# Designing an antibody Fv against a bacterial DUF2949 domain-containing protein

Target: MNNYVSREMIIYLFNVLGLDESTIELGIKLSLKNNTPLPILLWSYGMLTIEELDKLYSFLFQKMD

Starting Fv: VH: QVQLVQSGAEVKKPGSSVKVSCKASGYTSTDYLINWVRQAPGQGLEWMGEILLENGNTYYNEKFKAKATITADKSTSTAYMELSSLRSEDTAVYYCARQGLNGISGLDYWGQGTTVTVSS VL: DIQMTQSPSSLSASVGDRVTITCRASQDISKALNWYQQKPGKAPKLLIYYASRLASGVPSRFSGSGSGTDFTFTISSLQPEDIATYFCQQDFSDHLTFGGGTKVEIK

The predicted pose of the binder on its target:
Amino acid sequence: MNNYVSREMIIYLFNVLGLDESTIELGIKLSLKNNTPLPILLWSYGMLTIEELDKLYSFLFQKMD
Amino acid sequence: QVQLVQSGAEVKKPGSSVKVSCKASGYTSTDYLINWVRQAPGQGLEWMGEILLENGNTYYNEKFKAKATITADKSTSTAYMELSSLRSEDTAVYYCARQGLNGISGLDYWGQGTTVTVSS
Amino acid sequence: DIQMTQSPSSLSASVGDRVTITCRASQDISKALNWYQQKPGKAPKLLIYYASRLASGVPSRFSGSGSGTDFTFTISSLQPEDIATYFCQQDFSDHLTFGGGTKVEIK
């Protein structure tokens, strides 16, 4: 999709962190409109804890290799 | 109620170009991606690229990056794909298909297809 | 690119038979796999998304299962209107890819 949203990110949020589809979809809409990375946006709205945010970025960092 | 209506069939000569349209209705089109998929006669499905109608951002299959130009007009809820320098192997049915922003809900609605025939 | 290998390429079955189609991905795609039905001269229709979720309005005789690299699509009791070609497709990566298709015919 773009630098703010990726399918790997979405799948992790859904499968591993257990966010529901409607929460993820709302987050994506806001991320694209505000040009804010989806994980940061979800965290700022209280939809991810700091620990979950760290886990997500750790996962994404590994995939970038 | 969701509909994707494509422009009509085209017969083109080699070297020309064609622009296919895909008009969305029955939903908030700026909340969705539109994908273009081709199907050559008797063949399978091949993804060409996507566009987000909200901002016009595109992402292409590298195979088609020099062949296809995907654009949109969000005021009319219409996506376009222009094919340049047409050759006989570009003969195919071209579909547009809607994709939700969550990226895990599949291509849930498809246009009826636009047949492009390239012959001398 | 993620290759999707679909088998069999074709099959014939009687009305009421259980039909099973498989799809194998060249890498782990989690559950990011969809199934489509395409009848001759028509656009594909989404039947199953995210490996096992039934799309809206799709009869319950259609189902899907699997995760990782191996996926199964099942028609529990084949009906005459199910004559079609069925495709799997992954959306794990931003570069979407389709399986080669399985043509289903009635004996």

The site is largely helical, with hydrophobic I11, F14 and I28 among charged R7, E21, E25 and K29. Numbering is sequential along each chain, and binder residues are marked heavy or light. None of these binders has been made or assayed; all structures and binding effects are predictions.

## Step 1

Q: How should the heavy Q99→W, heavy I104→M variant rank against the starting design in predicted binding?

A: Below it. Originally, heavy Q99 hydrogen-bonds to target R7 and heavy I104 rests against target F14. The variant has no reliable pose, leaving the cause unclear.

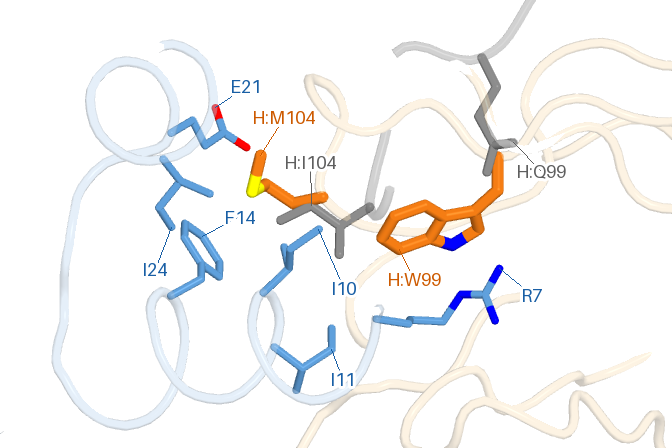
Heavy Q99→W and I104→M near target R7 and F14, with old side chains gray, new ones orange and target residues blue. The close-ups each come from a single predicted structure, whose polar contacts are dashed; only those that persist from model to model count as bonds in the text.

## Step 2

Q: Do heavy L101→V, light Y49→H and light R53→I improve or worsen predicted binding?

A: They worsen it. Heavy L101 normally meets target I28, light Y49 grazes target E21, and light R53 contacts target F14 and salt-bridges E21. Isoleucine cannot form that bridge, but the variant's placement is too uncertain to assign blame.

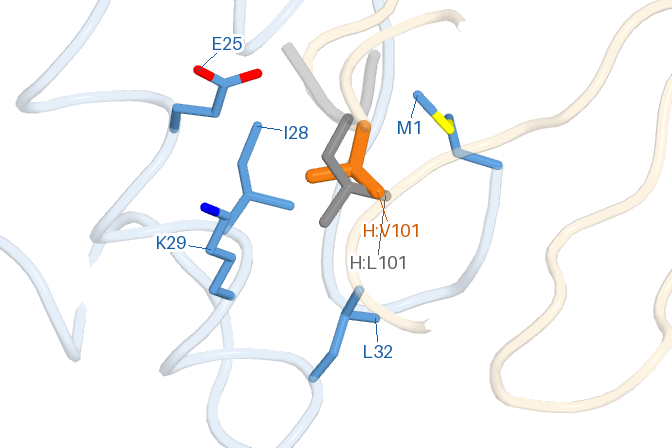
Heavy L101→V near target I28, K29 and L32.

## Step 3

Q: Is predicted binding lost with heavy E50→I, heavy L101→Y and light L96→E?

A: Yes, it declines. Beforehand, heavy L101 contacts target I28, heavy E50 skims target M1 and R7, and light L96 skims target R7. No dependable model shows what replaces these contacts.

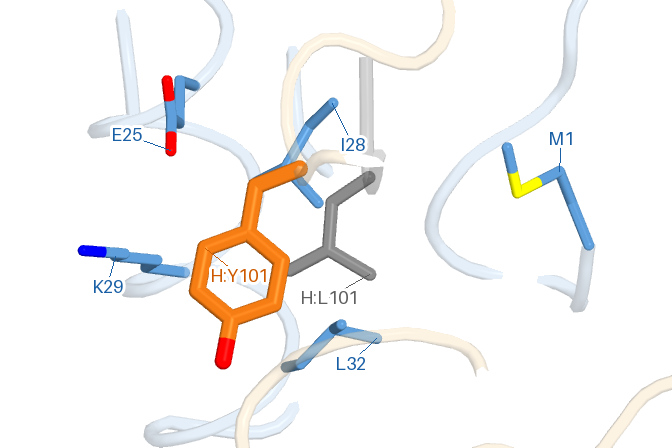
Heavy L101→Y near target I28, K29 and L32.

## Step 4

Q: Suppose someone swaps in light S93→Q. Is that a predicted upgrade for binding?

A: No, more of a wash. The serine brushes target R7, while the longer glutamine reaches target E8 without evident benefit. The starting design remains the current lead.

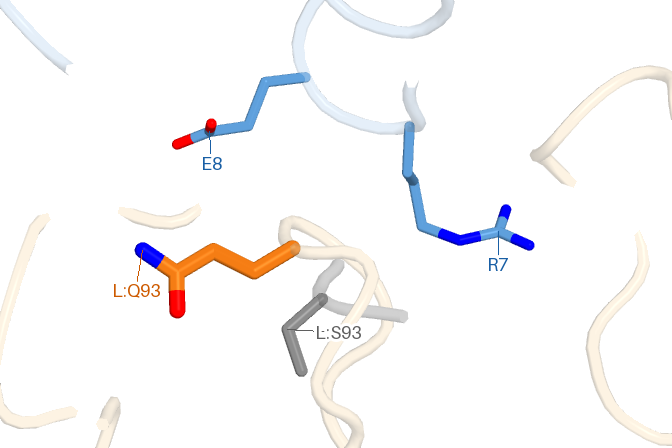
Light S93→Q beside target R7 and E8.

## Step 5

Q: How should heavy N102→S rank against the current lead in predicted binding?

A: Far above it, becoming the current lead. In CDR-H3, the asparagine only grazes target I10, E21, I24, E25 and I28. Serine hydrogen-bonds to target E21 and E25, also engaging E25 through its backbone.

Nearby, the heavy L101 backbone bonds to target E25, heavy S105 bonds to target E21, and heavy I104 meets target I10. A compact hydroxyl probably lets the loop settle against both carboxylates.

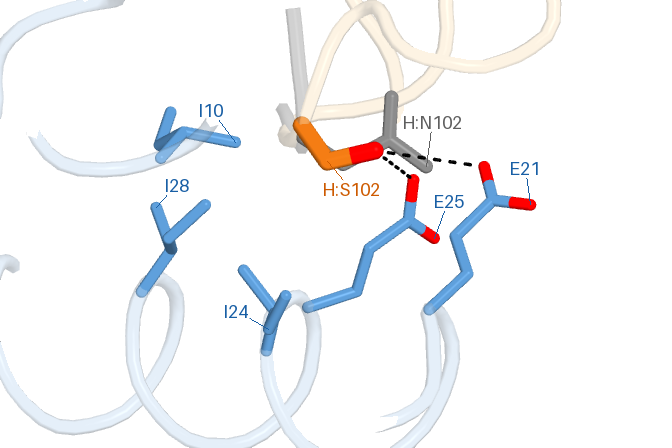
Heavy N102→S among target I10, E21, I24, E25 and I28.

## Step 6

Q: Does heavy L101→Y alone improve or worsen predicted binding?

A: It worsens it greatly. The leucine lies against target I28 and K29, its backbone bonded to E25. Tyrosine yields no trustworthy pose; its ring may be too bulky here.

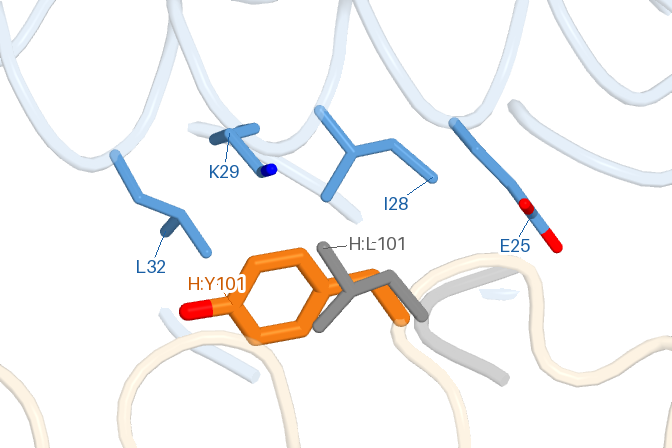
Heavy L101→Y beside target E25, I28, K29 and L32.

## Step 7

Q: Is predicted binding lost with heavy L52→P?

A: No, it is about the same. Either residue in this CDR-H2 position only skims target L32. Heavy E54 gains contact with target K33, but the current lead stays.

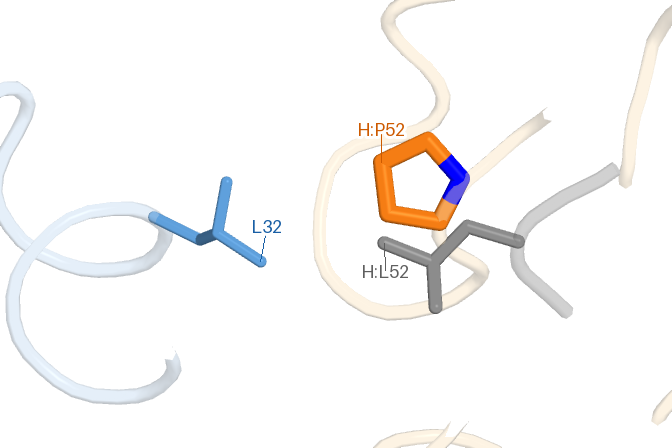
Heavy L52→P near target L32.

## Step 8

Q: Would heavy G103→E be a predicted upgrade for binding?

A: No, a large downgrade. Glycine lightly touches target R7 and E25, whereas glutamate contacts target M1 and salt-bridges R7. However, heavy L101 and S102 lose their backbone bonds to target E25, and heavy I104 leaves target E21. The added side chain seems to unseat the loop, outweighing the new bridge.

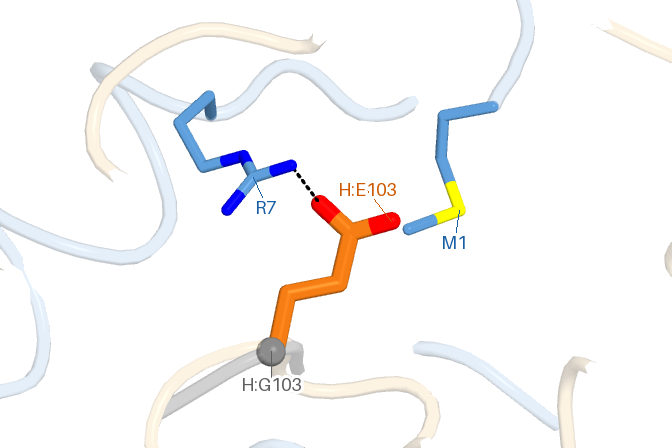
Heavy G103→E beside target M1 and R7.

## Step 9

Q: Where should heavy L101→E rank against the current lead in predicted binding?

A: Below it. Leucine's contacts with target I28 and K29 give way to a negative charge beside target E25, and heavy S102 loses its bonds to that residue. Repulsion likely outweighs gains elsewhere, including a salt bridge from heavy D31 to target K33.

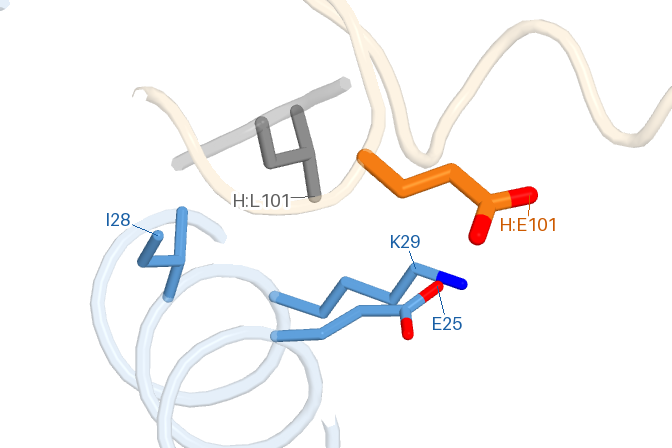
Heavy L101→E beside target E25, I28 and K29.

## Step 10

Q: Can you tell whether heavy G100→T with light F92→Y improves or worsens predicted binding?

A: The pair improves it and joins the current lead. Where glycine merely brushes target E25, threonine hydrogen-bonds to both E21 and E25. The tyrosine keeps phenylalanine's contact with target I11 and adds E8, while light S30 gains a bond to target N15. Either mutation, or both, could be responsible.

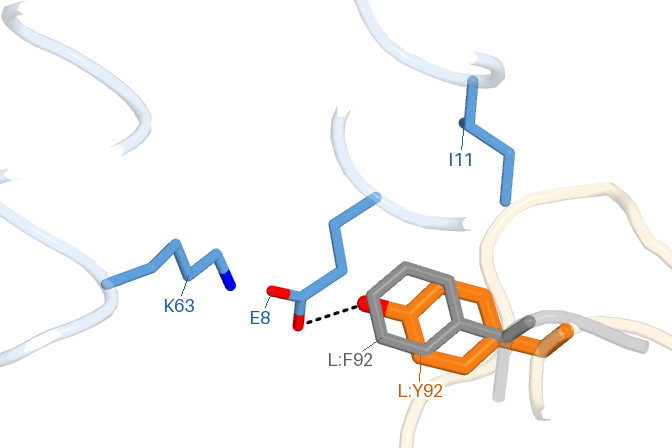
Light F92→Y near target E8, I11 and K63.

## Step 11

Q: Does predicted binding suffer with heavy D31→Y, heavy G103→N and light D94→I?

A: Yes, severely. Heavy G103 and light D94 only graze the target, but heavy D31 salt-bridges target K29. Removing that charge or crowding the glycine position could hurt, though the variant cannot be placed reliably enough to tell.

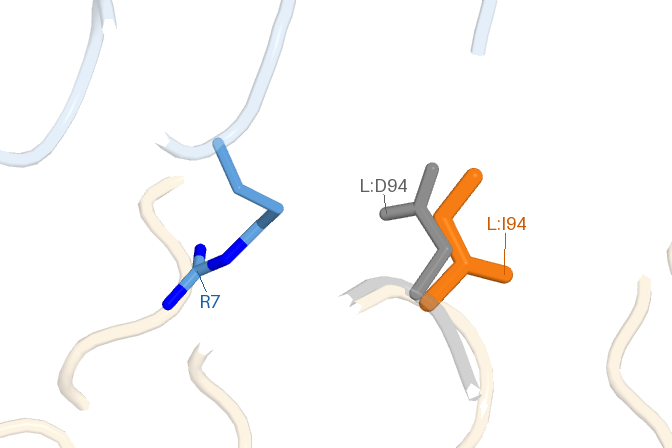
Light D94→I near target R7, with the variant laid onto the earlier design's pose.

## Step 12

Q: Suppose someone swaps in heavy L33→M and heavy S102→Y. Is that a predicted upgrade?

A: No, a steep downgrade. Methionine firms up a faint contact with target M1. Tyrosine lies against target I10, E21 and I24 but forfeits serine's hydrogen bonds. Heavy T100 also loses its bond to target E21, and heavy L101 its bond to target E25. Disrupting this network is the likelier cause, despite new contacts elsewhere.

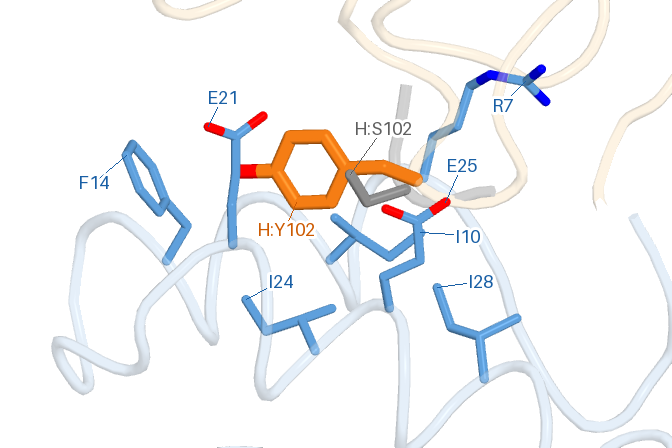
Heavy S102→Y among target I10, E21, I24 and E25.

## Step 13

Q: How should the heavy G103→D, light Y92→H, light D94→W variant rank in predicted binding?

A: Far below the current lead. The binder docks differently. Heavy D103 bonds through its backbone to target K63, and light H92 trades target E8 and I11 for N3 and R7. Light W94 spreads over target I10, F14, E21 and I24, where aspartate only brushes R7. With everything shifted, no single mutation can be blamed.

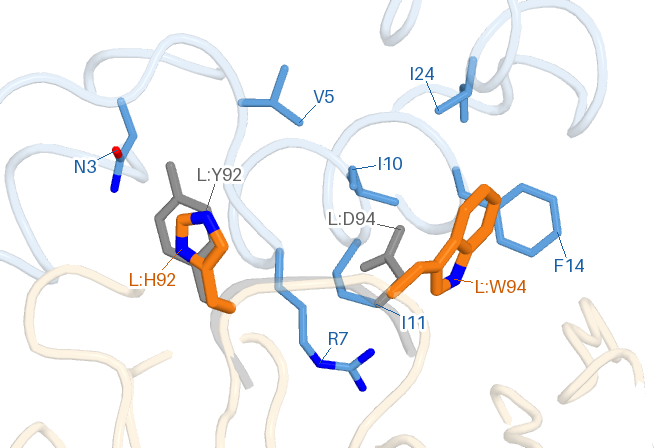
Light D94→W and Y92→H near target N3, R7, I10 and F14, with the old binder laid onto the new pose.

## Step 14

Q: Do heavy L52→V and heavy T100→E improve or worsen predicted binding?

A: They worsen it sharply. Valine, like leucine, hardly reaches target L32. Glutamate replaces threonine's hydrogen bonds with a like charge near target E25, and heavy S102 and S105 release target E21. Repulsion is the probable cause, although light R53 gains a salt bridge to that same E21.

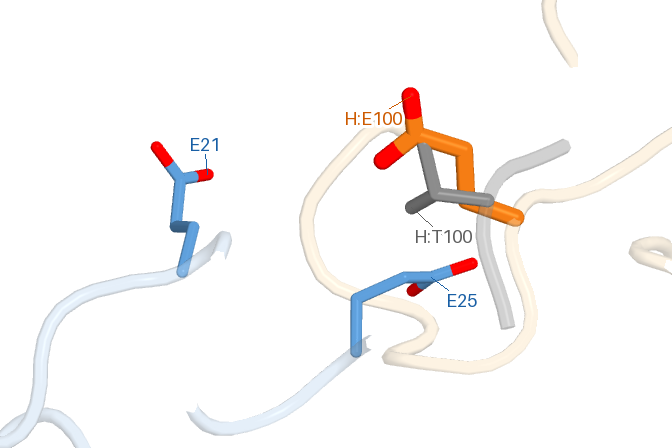
Heavy T100→E beside target E21 and E25.

## Step 15

Q: Is predicted binding lost with heavy L52→T?

A: No, it is roughly preserved. Threonine exchanges a faint touch on target L32 for contact with M1, whose backbone gains bonds from heavy N55 and N57. These additions bring no clear advantage, so the current lead stays.

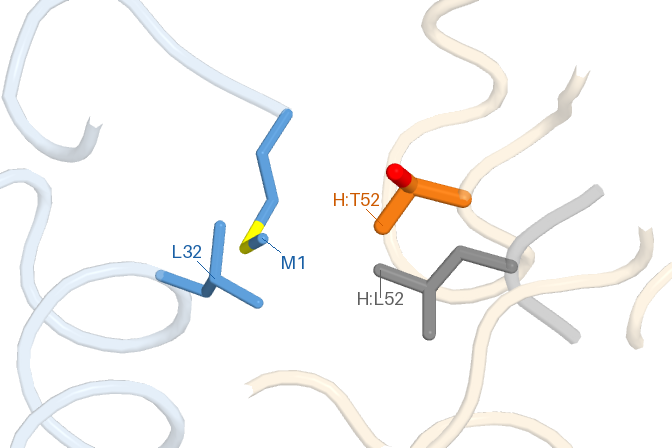
Heavy L52→T near target M1 and L32.

## Step 16

Q: Would heavy E54→Y, heavy Q99→E and light D91→A be a predicted upgrade for binding?

A: Yes, an upgrade, and all three are kept. Neither heavy residue has a steady contact beforehand. Now heavy Y54 rests on target L32 and heavy E99 salt-bridges target R7, while light A91, like the aspartate, stays peripheral. Heavy L52 also closes on target L32, though light Y50 loses its bond to target N15. Hydrophobic contact and charge pairing plausibly help, but their shares cannot be separated.

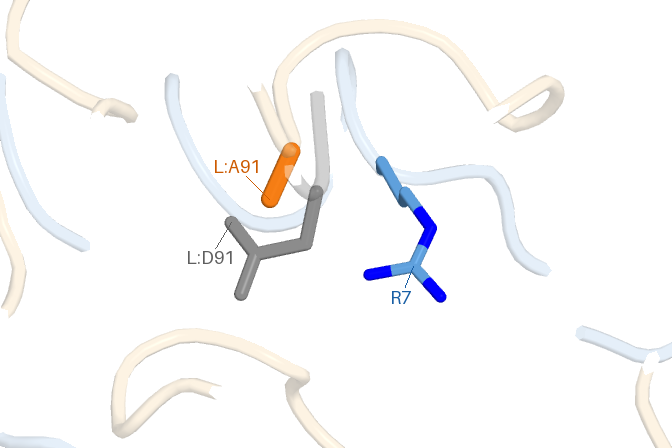
Light D91→A near target R7.

## The best design

Final Fv: VH: QVQLVQSGAEVKKPGSSVKVSCKASGYTSTDYLINWVRQAPGQGLEWMGEILLYNGNTYYNEKFKAKATITADKSTSTAYMELSSLRSEDTAVYYCARETLSGISGLDYWGQGTTVTVSS VL: DIQMTQSPSSLSASVGDRVTITCRASQDISKALNWYQQKPGKAPKLLIYYASRLASGVPSRFSGSGSGTDFTFTISSLQPEDIATYFCQQAYSDHLTFGGGTKVEIK

This design carries heavy E54→Y, Q99→E, G100→T and N102→S with light D91→A and F92→Y. Its modelled interface is confident, and its predicted binding is far better than at the start.

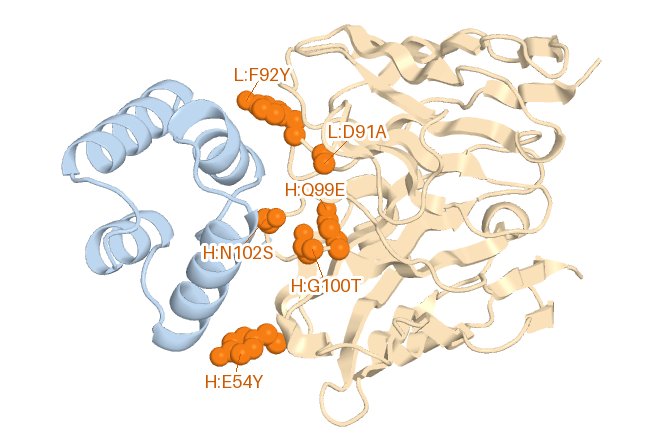
The final complex, with the target pale blue, the binder pale orange and side chains changed from the start as orange spheres.

## What the target wants

The predictions favor small hydroxyl side chains facing target E21 and E25, at heavy 100, 102 and 105, with serine at 102 the best-supported gain. They favor leucine at heavy 101 against target I28, and glycine at heavy 103.

Around this core, the best model pairs target R7 with acidic heavy E50, heavy E99 and light D94, and target K29 with heavy D31. Hydrophobic or aromatic side chains cover target F14 (heavy I104, light Y50), I11 (light Y92) and L32 (heavy L52 and Y54). Heavy 52 and light 93 appear tolerant of change.

The predictions disfavor acidic residues at heavy 100 or 101, tyrosine at heavy 101 or 102, and new contacts made at the expense of the hydrogen bonds to target E21 and E25.